# Editing a minibinder against a PNK FHA domain

The target was a PNK FHA domain-containing protein from Euacanthomorphacea.

Target sequence: MSGFDLVPVDGGDHVHLPPGKTVVGRGPFLGVSDKRVSRQHGLLENLNGQLRLKPIHLNPCFVQSSLSDDPRPLQKDSWHLLHHGDLFSLLPGRFIYEVVAVGREERTPRYSLPQMLCSPSPSNVEETNSPSSSPKQVC

Starting minibinder, 65 residues: QEEADDFINYVRDSAKERGYTYMTKALRDEIRETLKRRKNPTPEEFFILADIFIKKVAAISRALQ

Here is the predicted structure of the unmutated complex.
Amino acid sequence: MSGFDLVPVDGGDHVHLPPGKTVVGRGPFLGVSDKRVSRQHGLLENLNGQLRLKPIHLNPCFVQSSLSDDPRPLQKDSWHLLHHGDLFSLLPGRFIYEVVAVGREERTPRYSLPQMLCSPSPSNVEETNSPSSSPKQVC
Amino acid sequence: QEEADDFINYVRDSAKERGYTYMTKALRDEIRETLKRRKNPTPEEFFILADIFIKKVAAISRALQ
């Protein structure tokens, strides 16, 4: 099962999301003390490697395409899919998090750990100057 | 009502950022009554309501300054 981290865009500690459902909002999990953010502001769910956000409070959650774009509010009680690199926030322009996919992207059997081969030095492919992106080492 | 309290916090703290600090009990009661009538506002309605009440905090604050 793949995981996700929330990376604050203002700097600060990355927050690892546990599997399943996580309530996010004001409180110690995200380190948010602003009272405009509810303690039960949104619900994040990692479902089989797909992360989604449901605003669960009258005060909205937001998404934005890039840091320079205006945030737009999400509909309460509707799920919104979050992909790697997506941005969401708990106030307009504040408490903005980038979603970062982390961990192993395993489609292999879960009963053993052949992953050591995916971690070794990546130098077993030939590298040229222009296609530096083409090692076919996908696990 | 937890949602009403958090909305009141939103109005109060947003108005405070603009220099308006006086929110009366009557205004808080008006907010609660309004939210009872407007269940499940859309995000657009949320910001319209918030702006209305922030402006009322501003009017009260200006009258007391």
């Amino acid at each position: 099962m793949s995981g996700f981290d929330l990376v604050p865009v203002d700097g600060g500690d990355h927050v690892h999301l546990p599997p399943g459902k996580t309530v996010v909002g004001r409180g110690p999990f995200l380190g948010v003390s602003d009272k405009r953010v509810s303690r039960q502001h949104g619900l994040l769910e990692n479902l089989n490697g797909q992360l989604r956000l449901k605003p669960i409070h009258l005060n909205p959650c937001f998404v934005q395409s890039s840091l320079s774009d205006d945030p737009r509010p999400l509909q309460k009680d509707s799920w919104h899919l979050l992909h790697h690199g997506d941005l969401f926030s708990l106030l307009p322009g504040r408490f903005i998090y980038e979603v970062v996919a982390v961990g192993r992207e395993e489609r292999t059997p879960r009963y053993s750990l052949p992953q050591m081969l995916c971690s070794p030095s990546p130098s077993n492919v030939e590298e040229t100057n222009s296609p530096s992106s083409s090692p076919k080492q996908v696990c | 009502q937890e949602e009403a309290d958090d909305f009141i916090n939103y109005v109060r703290d947003s108005a405070k950022e603009r220099g308006y600090t006086y929110m009366t009990k009557a205004l808080r009661d008006e907010i609660r009554e309004t939210l009872k009538r407007r269940k499940n506002p859309t995000p657009e309605e949320f910001f319209i309501l918030a702006d209305i009440f922030i402006k009322k905090v501003a009017a009260i604050s200006r009258a007391l300054q």

The site consisted mostly of target loops. It offered positive charges (Arg26, Lys35, Arg36, Arg39, Lys76, Arg94), polar groups (Ser38, His57, Asn59) and nonpolar surfaces (Leu58, Pro60, Phe62, Pro73, Leu91). The binder faced it mainly with helices 1 and 3. All structures and outcomes here were computed, and none was measured experimentally.

## Mutant 1: E2K and D6K

In binder helix 1, Glu2 formed a salt bridge with target Arg39, while Asp6 paired with target Arg26 and hydrogen-bonded to Ser38, His57 and Asn59. Predicted affinity after E2K and D6K stood far below that of the starting design, which remained the current lead. No reliable binding arrangement emerged, plausibly because the lysines faced positive charges.

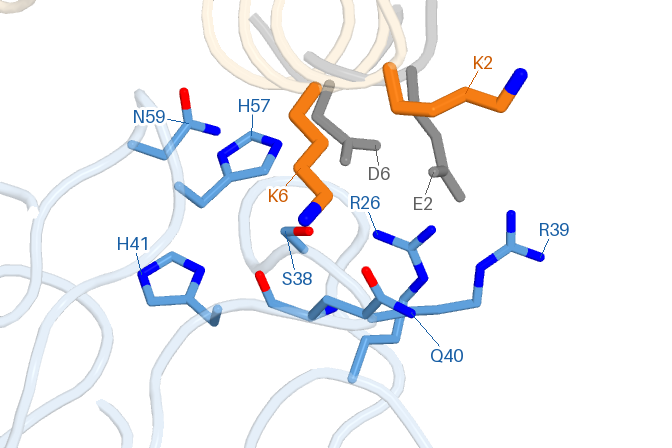
Binder edits E2K and D6K are overlaid on the earlier pose near target Arg26, Ser38, Arg39 and His57, with old side chains gray, new ones orange and target residues blue. These views use one predicted model apiece and draw its polar contacts as dashes; the discussion ignores those that don't recur across predictions.

## Mutant 2: E17M

Further along helix 1, Glu17 formed a salt bridge with target Arg36. As a result of E17M, predicted affinity was lost. The binder's placement became uncertain, perhaps because neutral methionine could not replace the charge pairing.

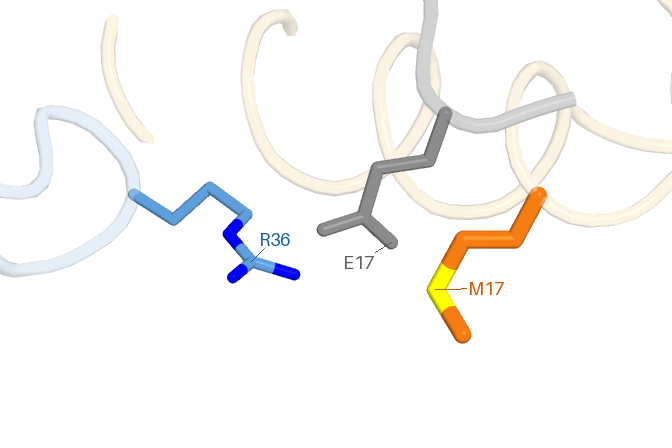
Binder edit E17M is shown with target Arg36.

## Mutant 3: P43F and F46W

In binder helix 3, Pro43 rested against target Pro73 and Gln75, and Phe46 against target Leu58, Asn59 and Pro60. With P43F and F46W, the modelled hold became far looser. No dependable complex emerged. The larger rings may have crowded the interface, though their effects were not separated.

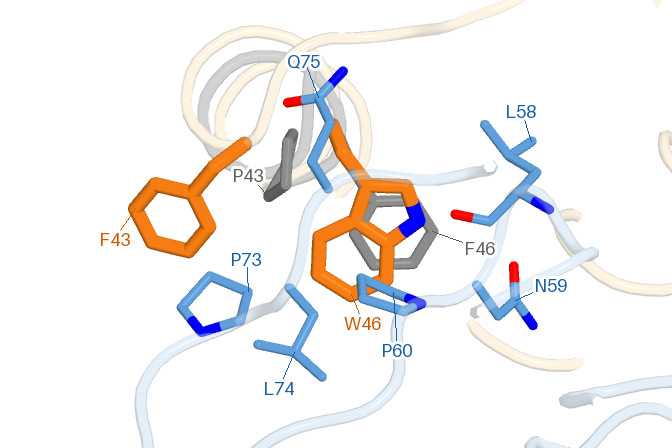
Binder edits P43F and F46W are overlaid on the earlier pose near target Leu58, Pro60 and Pro73.

## Mutant 4: D13E and T21P

Asp13, in binder helix 1, touched target Arg36 and lay near the like-charged Asp34. The binder's loop residue Thr21 had no steady contact. Predicted affinity after D13E and T21P stood above the current lead's, and both edits were carried forward.

Glu13 still touched Arg36 without the close approach to Asp34, Pro21 made no lasting contact, and binder Glu2 lost its bridge to target Arg39. Reduced repulsion or a stiffer loop might have helped, but neither edit was tested alone.

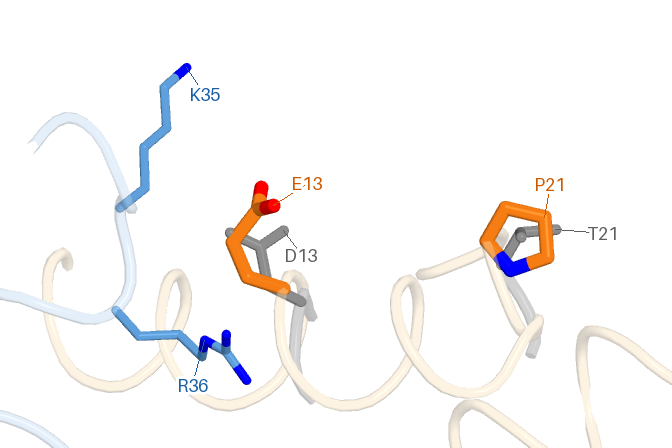
Binder edits D13E and T21P are shown with target Lys35 and Arg36.

## Mutant 5: Y10S

Tyr10, in binder helix 1, lay against target Arg36 and Leu91. As a result of Y10S, much predicted affinity was lost. The binder could not be placed reliably, probably because serine lacked the ring's broad packing surface.

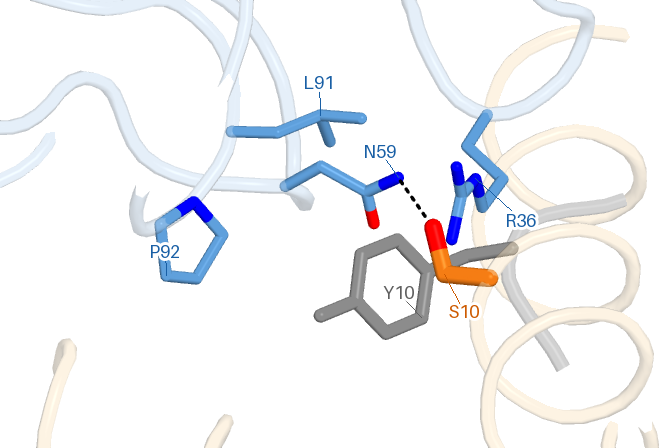
Binder edit Y10S is shown with target Arg36 and Leu91.

## Mutant 6: L35T

From binder helix 2, Leu35 nestled against target Leu58. The edit was L35T, and the modelled hold loosened. Threonine only grazed Leu58, suggesting that its shorter, more polar side chain covered that surface poorly.

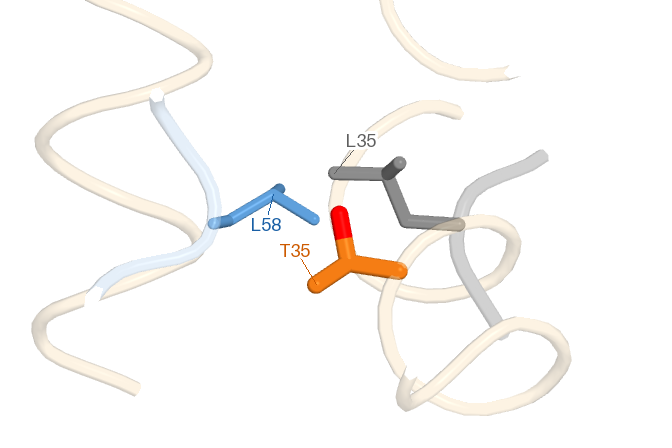
Binder edit L35T is shown with target Leu58.

## Mutant 7: P43M

The binder's Pro43 sat against target Pro73 and Gln75. Predicted affinity after P43M stood far below the current lead's. The binding geometry was unresolved. Proline's compact ring may have both fitted this spot and shaped the start of helix 3.

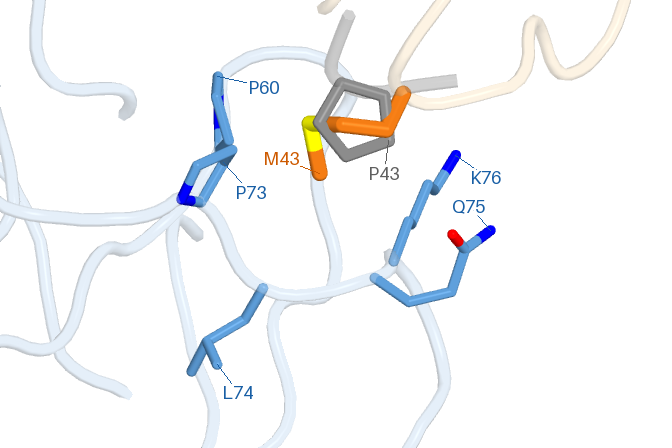
Binder edit P43M is shown with target Pro73 and Gln75.

## Mutant 8: Y10H

Y10H placed a different ring where binder Tyr10 met target Arg36 and Leu91. As a result, computed affinity fell sharply. No trustworthy arrangement was found. Like serine, histidine was apparently too small or polar to replace tyrosine.

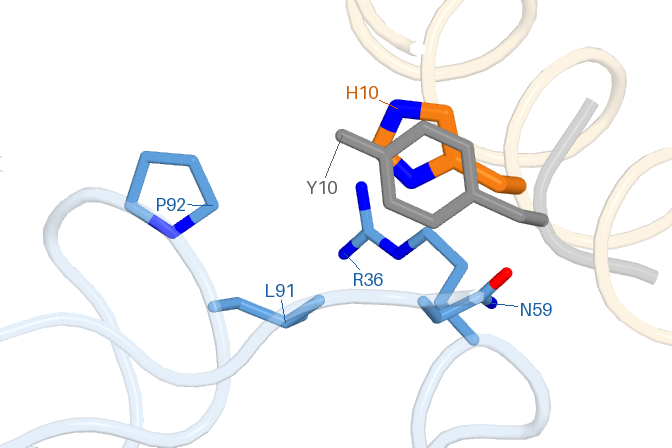
Binder edit Y10H is shown with target Arg36 and Leu91.

## Mutant 9: L35M

L35M replaced the binder leucine touching target Leu58 with another nonpolar residue. The effect was a looser predicted hold. Met35 only brushed Leu58. Binder Asn40 gained a hydrogen bond to target Lys76, while binder Glu3 lost its bond to the Leu58 backbone. Leucine's shape seemed to matter alongside its hydrophobicity.

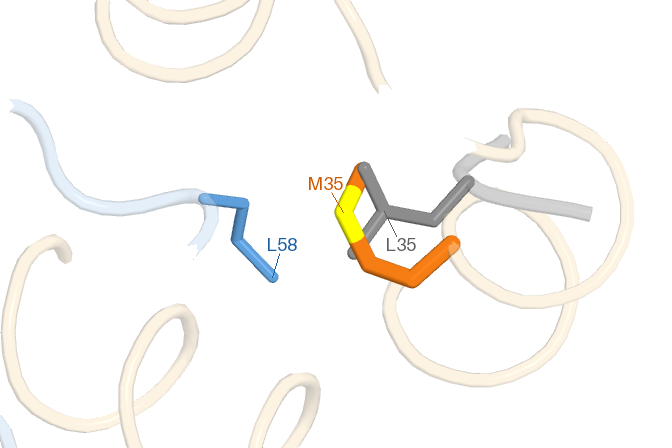
Binder edit L35M is shown with target Leu58.

## Mutant 10: L35N and P41A

The binder's Leu35 and loop residue Pro41 both contacted target Leu58. Predicted affinity after L35N and P41A stood below the current lead's. The complex was too uncertain to assign contacts, but either edit could have removed nonpolar cover from Leu58.

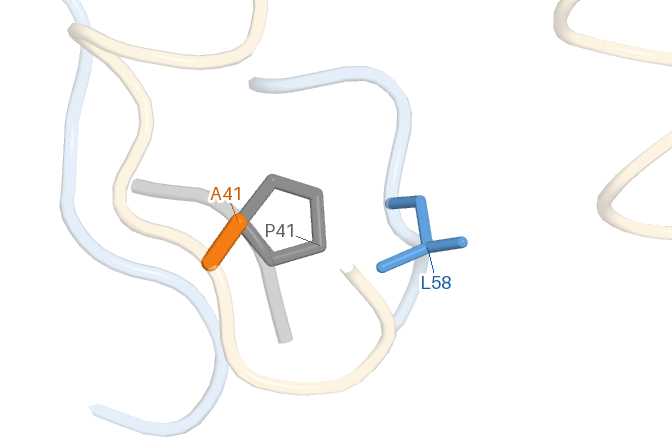
Binder edit P41A is shown with target Leu58.

## Mutant 11: E3H and E17K

Glu3, in binder helix 1, touched target His57 and Leu58, hydrogen-bonded to the latter's backbone and paired with Lys76. Binder Glu17 now bridged target Arg36 and Arg94. As a result of E3H and E17K, much predicted affinity was lost. No convincing placement remained. Lost salt bridges and repulsion of the new lysine were likely contributors.

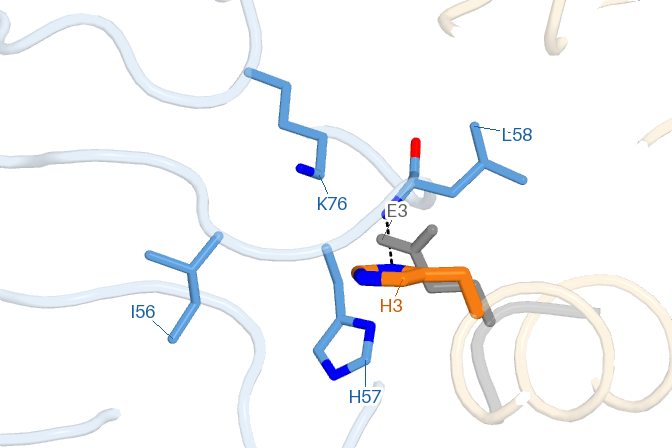
Binder edit E3H is shown with target His57, Leu58 and Lys76.

## Mutant 12: Q1S

Gln1, at the binder's N-terminus, had no persistent target contact. With Q1S, the modelled hold tightened, and this mutant became the current lead. Ser1 had no regular partner on the target either, so the contacts did not explain the gain.

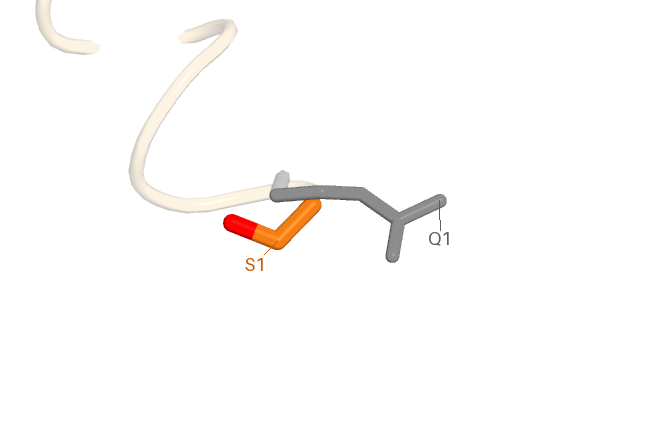
Binder edit Q1S is shown with no target residue close enough to draw.

## Mutant 13: E17D

E17D shortened the binder side chain that bridged target Arg36 and Arg94. Predicted affinity afterward stood below the current lead's. Asp17 paired only with Arg36, suggesting that this position needed reach as well as charge.

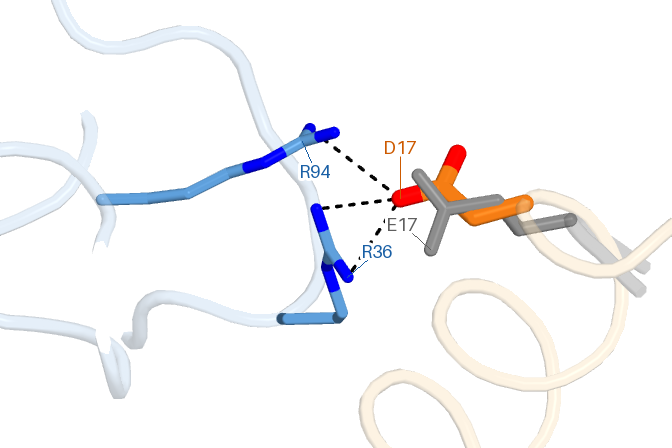
Binder edit E17D is shown with target Arg36 and Arg94.

## Mutant 14: E13D and P41I

Binder Glu13 now lay against target Lys35 and Arg36, and binder Pro41 against target Leu58. As a result of E13D and P41I, much predicted affinity was gained, and both edits entered the current lead.

The restored Asp13 touched Arg36 and again approached target Asp34, while Ile41 kept the Leu58 contact. Isoleucine may have covered Leu58 better, but neither edit was isolated. The reversal also cast doubt on reduced repulsion as the explanation for mutant 4.

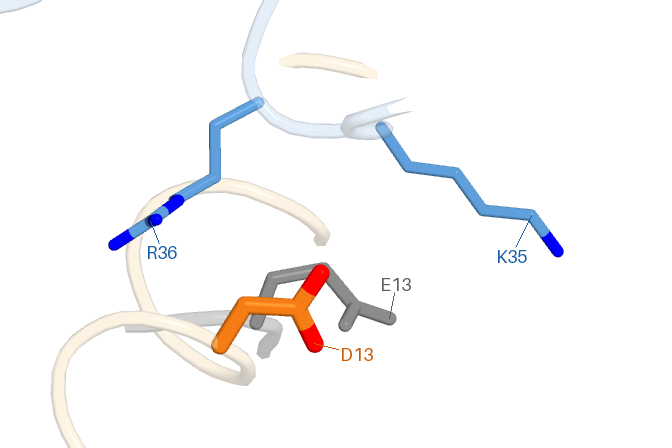
Binder edit E13D is shown with target Lys35 and Arg36.

## Mutant 15: D6E

Binder Asp6 engaged target Arg26, Ser38, His57 and Asn59. The edit was D6E, and the predicted hold became far looser. Glu6 kept those contacts and added a hydrogen bond to the target's Arg39 backbone, but binder Phe47 lost contact with target Pro60. The longer side chain may have shifted the binder and disturbed packing elsewhere.

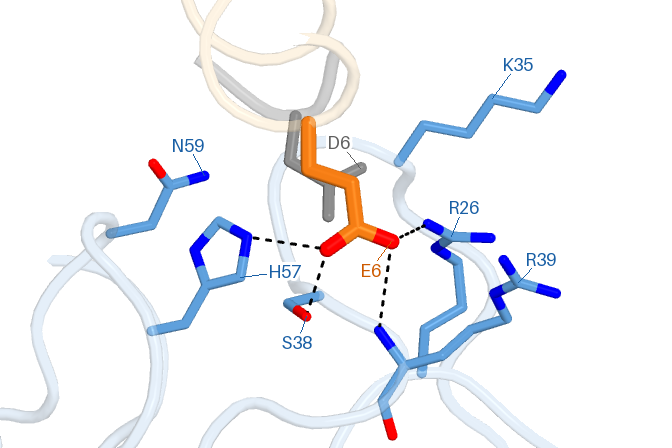
Binder edit D6E is shown with target Arg26, Ser38, Arg39 and His57.

## Mutant 16: D6E and F7W

Beside Asp6 and its polar network, binder Phe7 leaned on target Leu58. Predicted affinity after D6E and F7W stood far below the current lead's. No reliable complex emerged. Since D6E alone had been very costly, tryptophan's own effect remained unclear.

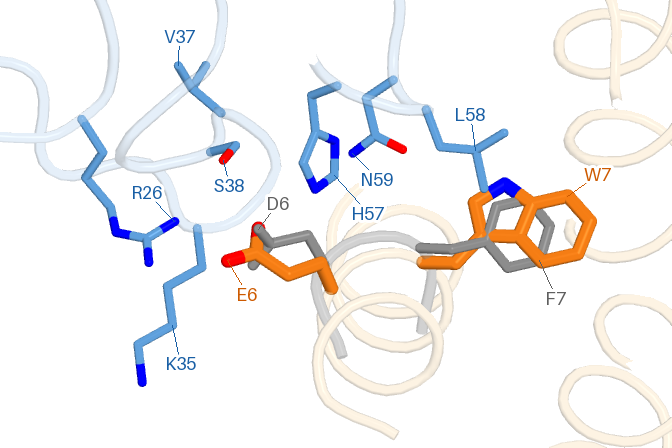
Binder edits D6E and F7W are shown with target Arg26, His57 and Leu58.

## Mutant 17: S14A

Ser14, in binder helix 1, made only glancing contact with target Arg36. As a result of S14A, computed affinity dropped steeply. Ala14 had no steady target contact, binder Asp6 lost its hydrogen bond to target Ser38, and binder Phe47 left target Pro60. Serine may have helped position the binder indirectly.

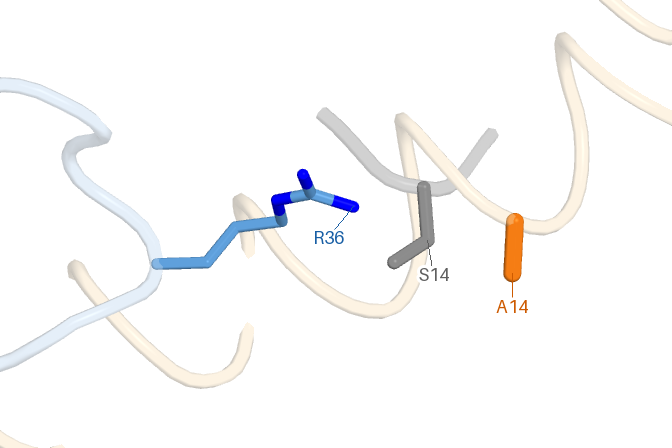
Binder edit S14A is shown with target Arg36.

## Mutant 18: E2D

In the current lead, Glu2 again formed a salt bridge with target Arg39. With E2D, the modelled hold loosened. Asp2 made no lasting target contact, probably because it was too short.

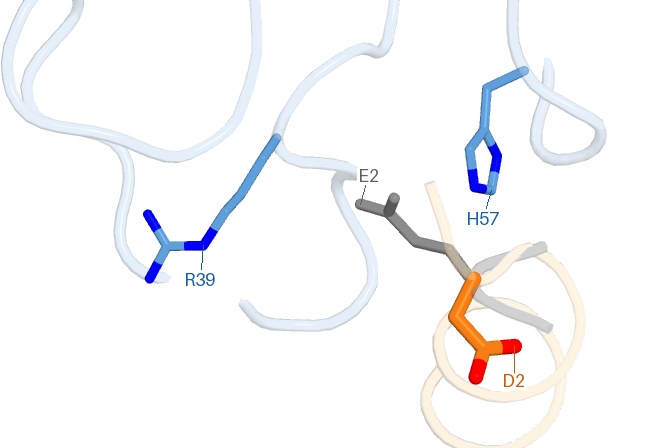
Binder edit E2D is shown with target Arg39 and His57.

## The final design

Mutant 14 was the best overall, with predicted affinity far above the start and a confidently modelled interface. It carried Q1S, T21P and P41I, with position 13 back at aspartate.

Final sequence: SEEADDFINYVRDSAKERGYPYMTKALRDEIRETLKRRKNITPEEFFILADIFIKKVAAISRALQ

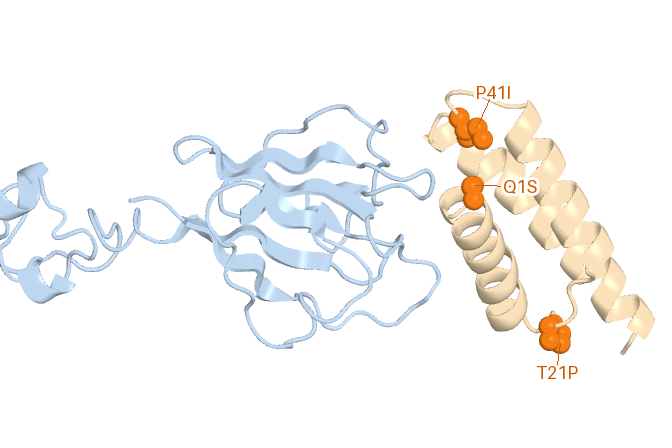
The whole final complex shows the target in pale blue and the binder in pale orange, with side chains that differ from the start as orange spheres.

## What this target wants from a binder

The predictions favored an acidic face on binder helix 1, with lengths matched to the target's basic residues: short aspartate at position 6, and longer glutamate at 2 and 17. Binder Glu3 also supplied a salt bridge, though it was never edited alone.

For packing, they favored the binder's large Tyr10 ring and compact Pro43. Binder Phe7, Leu35, Ile41 and Phe46 gave target Leu58 nonpolar surroundings, while binder Phe47 covered target Pro60, Phe62, Pro73 and Pro92. Serine was preferred at binder positions 1 and 14 despite little or no direct contact.

The predictions argued against neutralizing or reversing the bridging acids, shrinking Tyr10, enlarging Pro43 or replacing Leu35 with polar or unbranched residues. Even edits that kept the charge were disfavored when they changed the reach of binder positions 2, 6 or 17.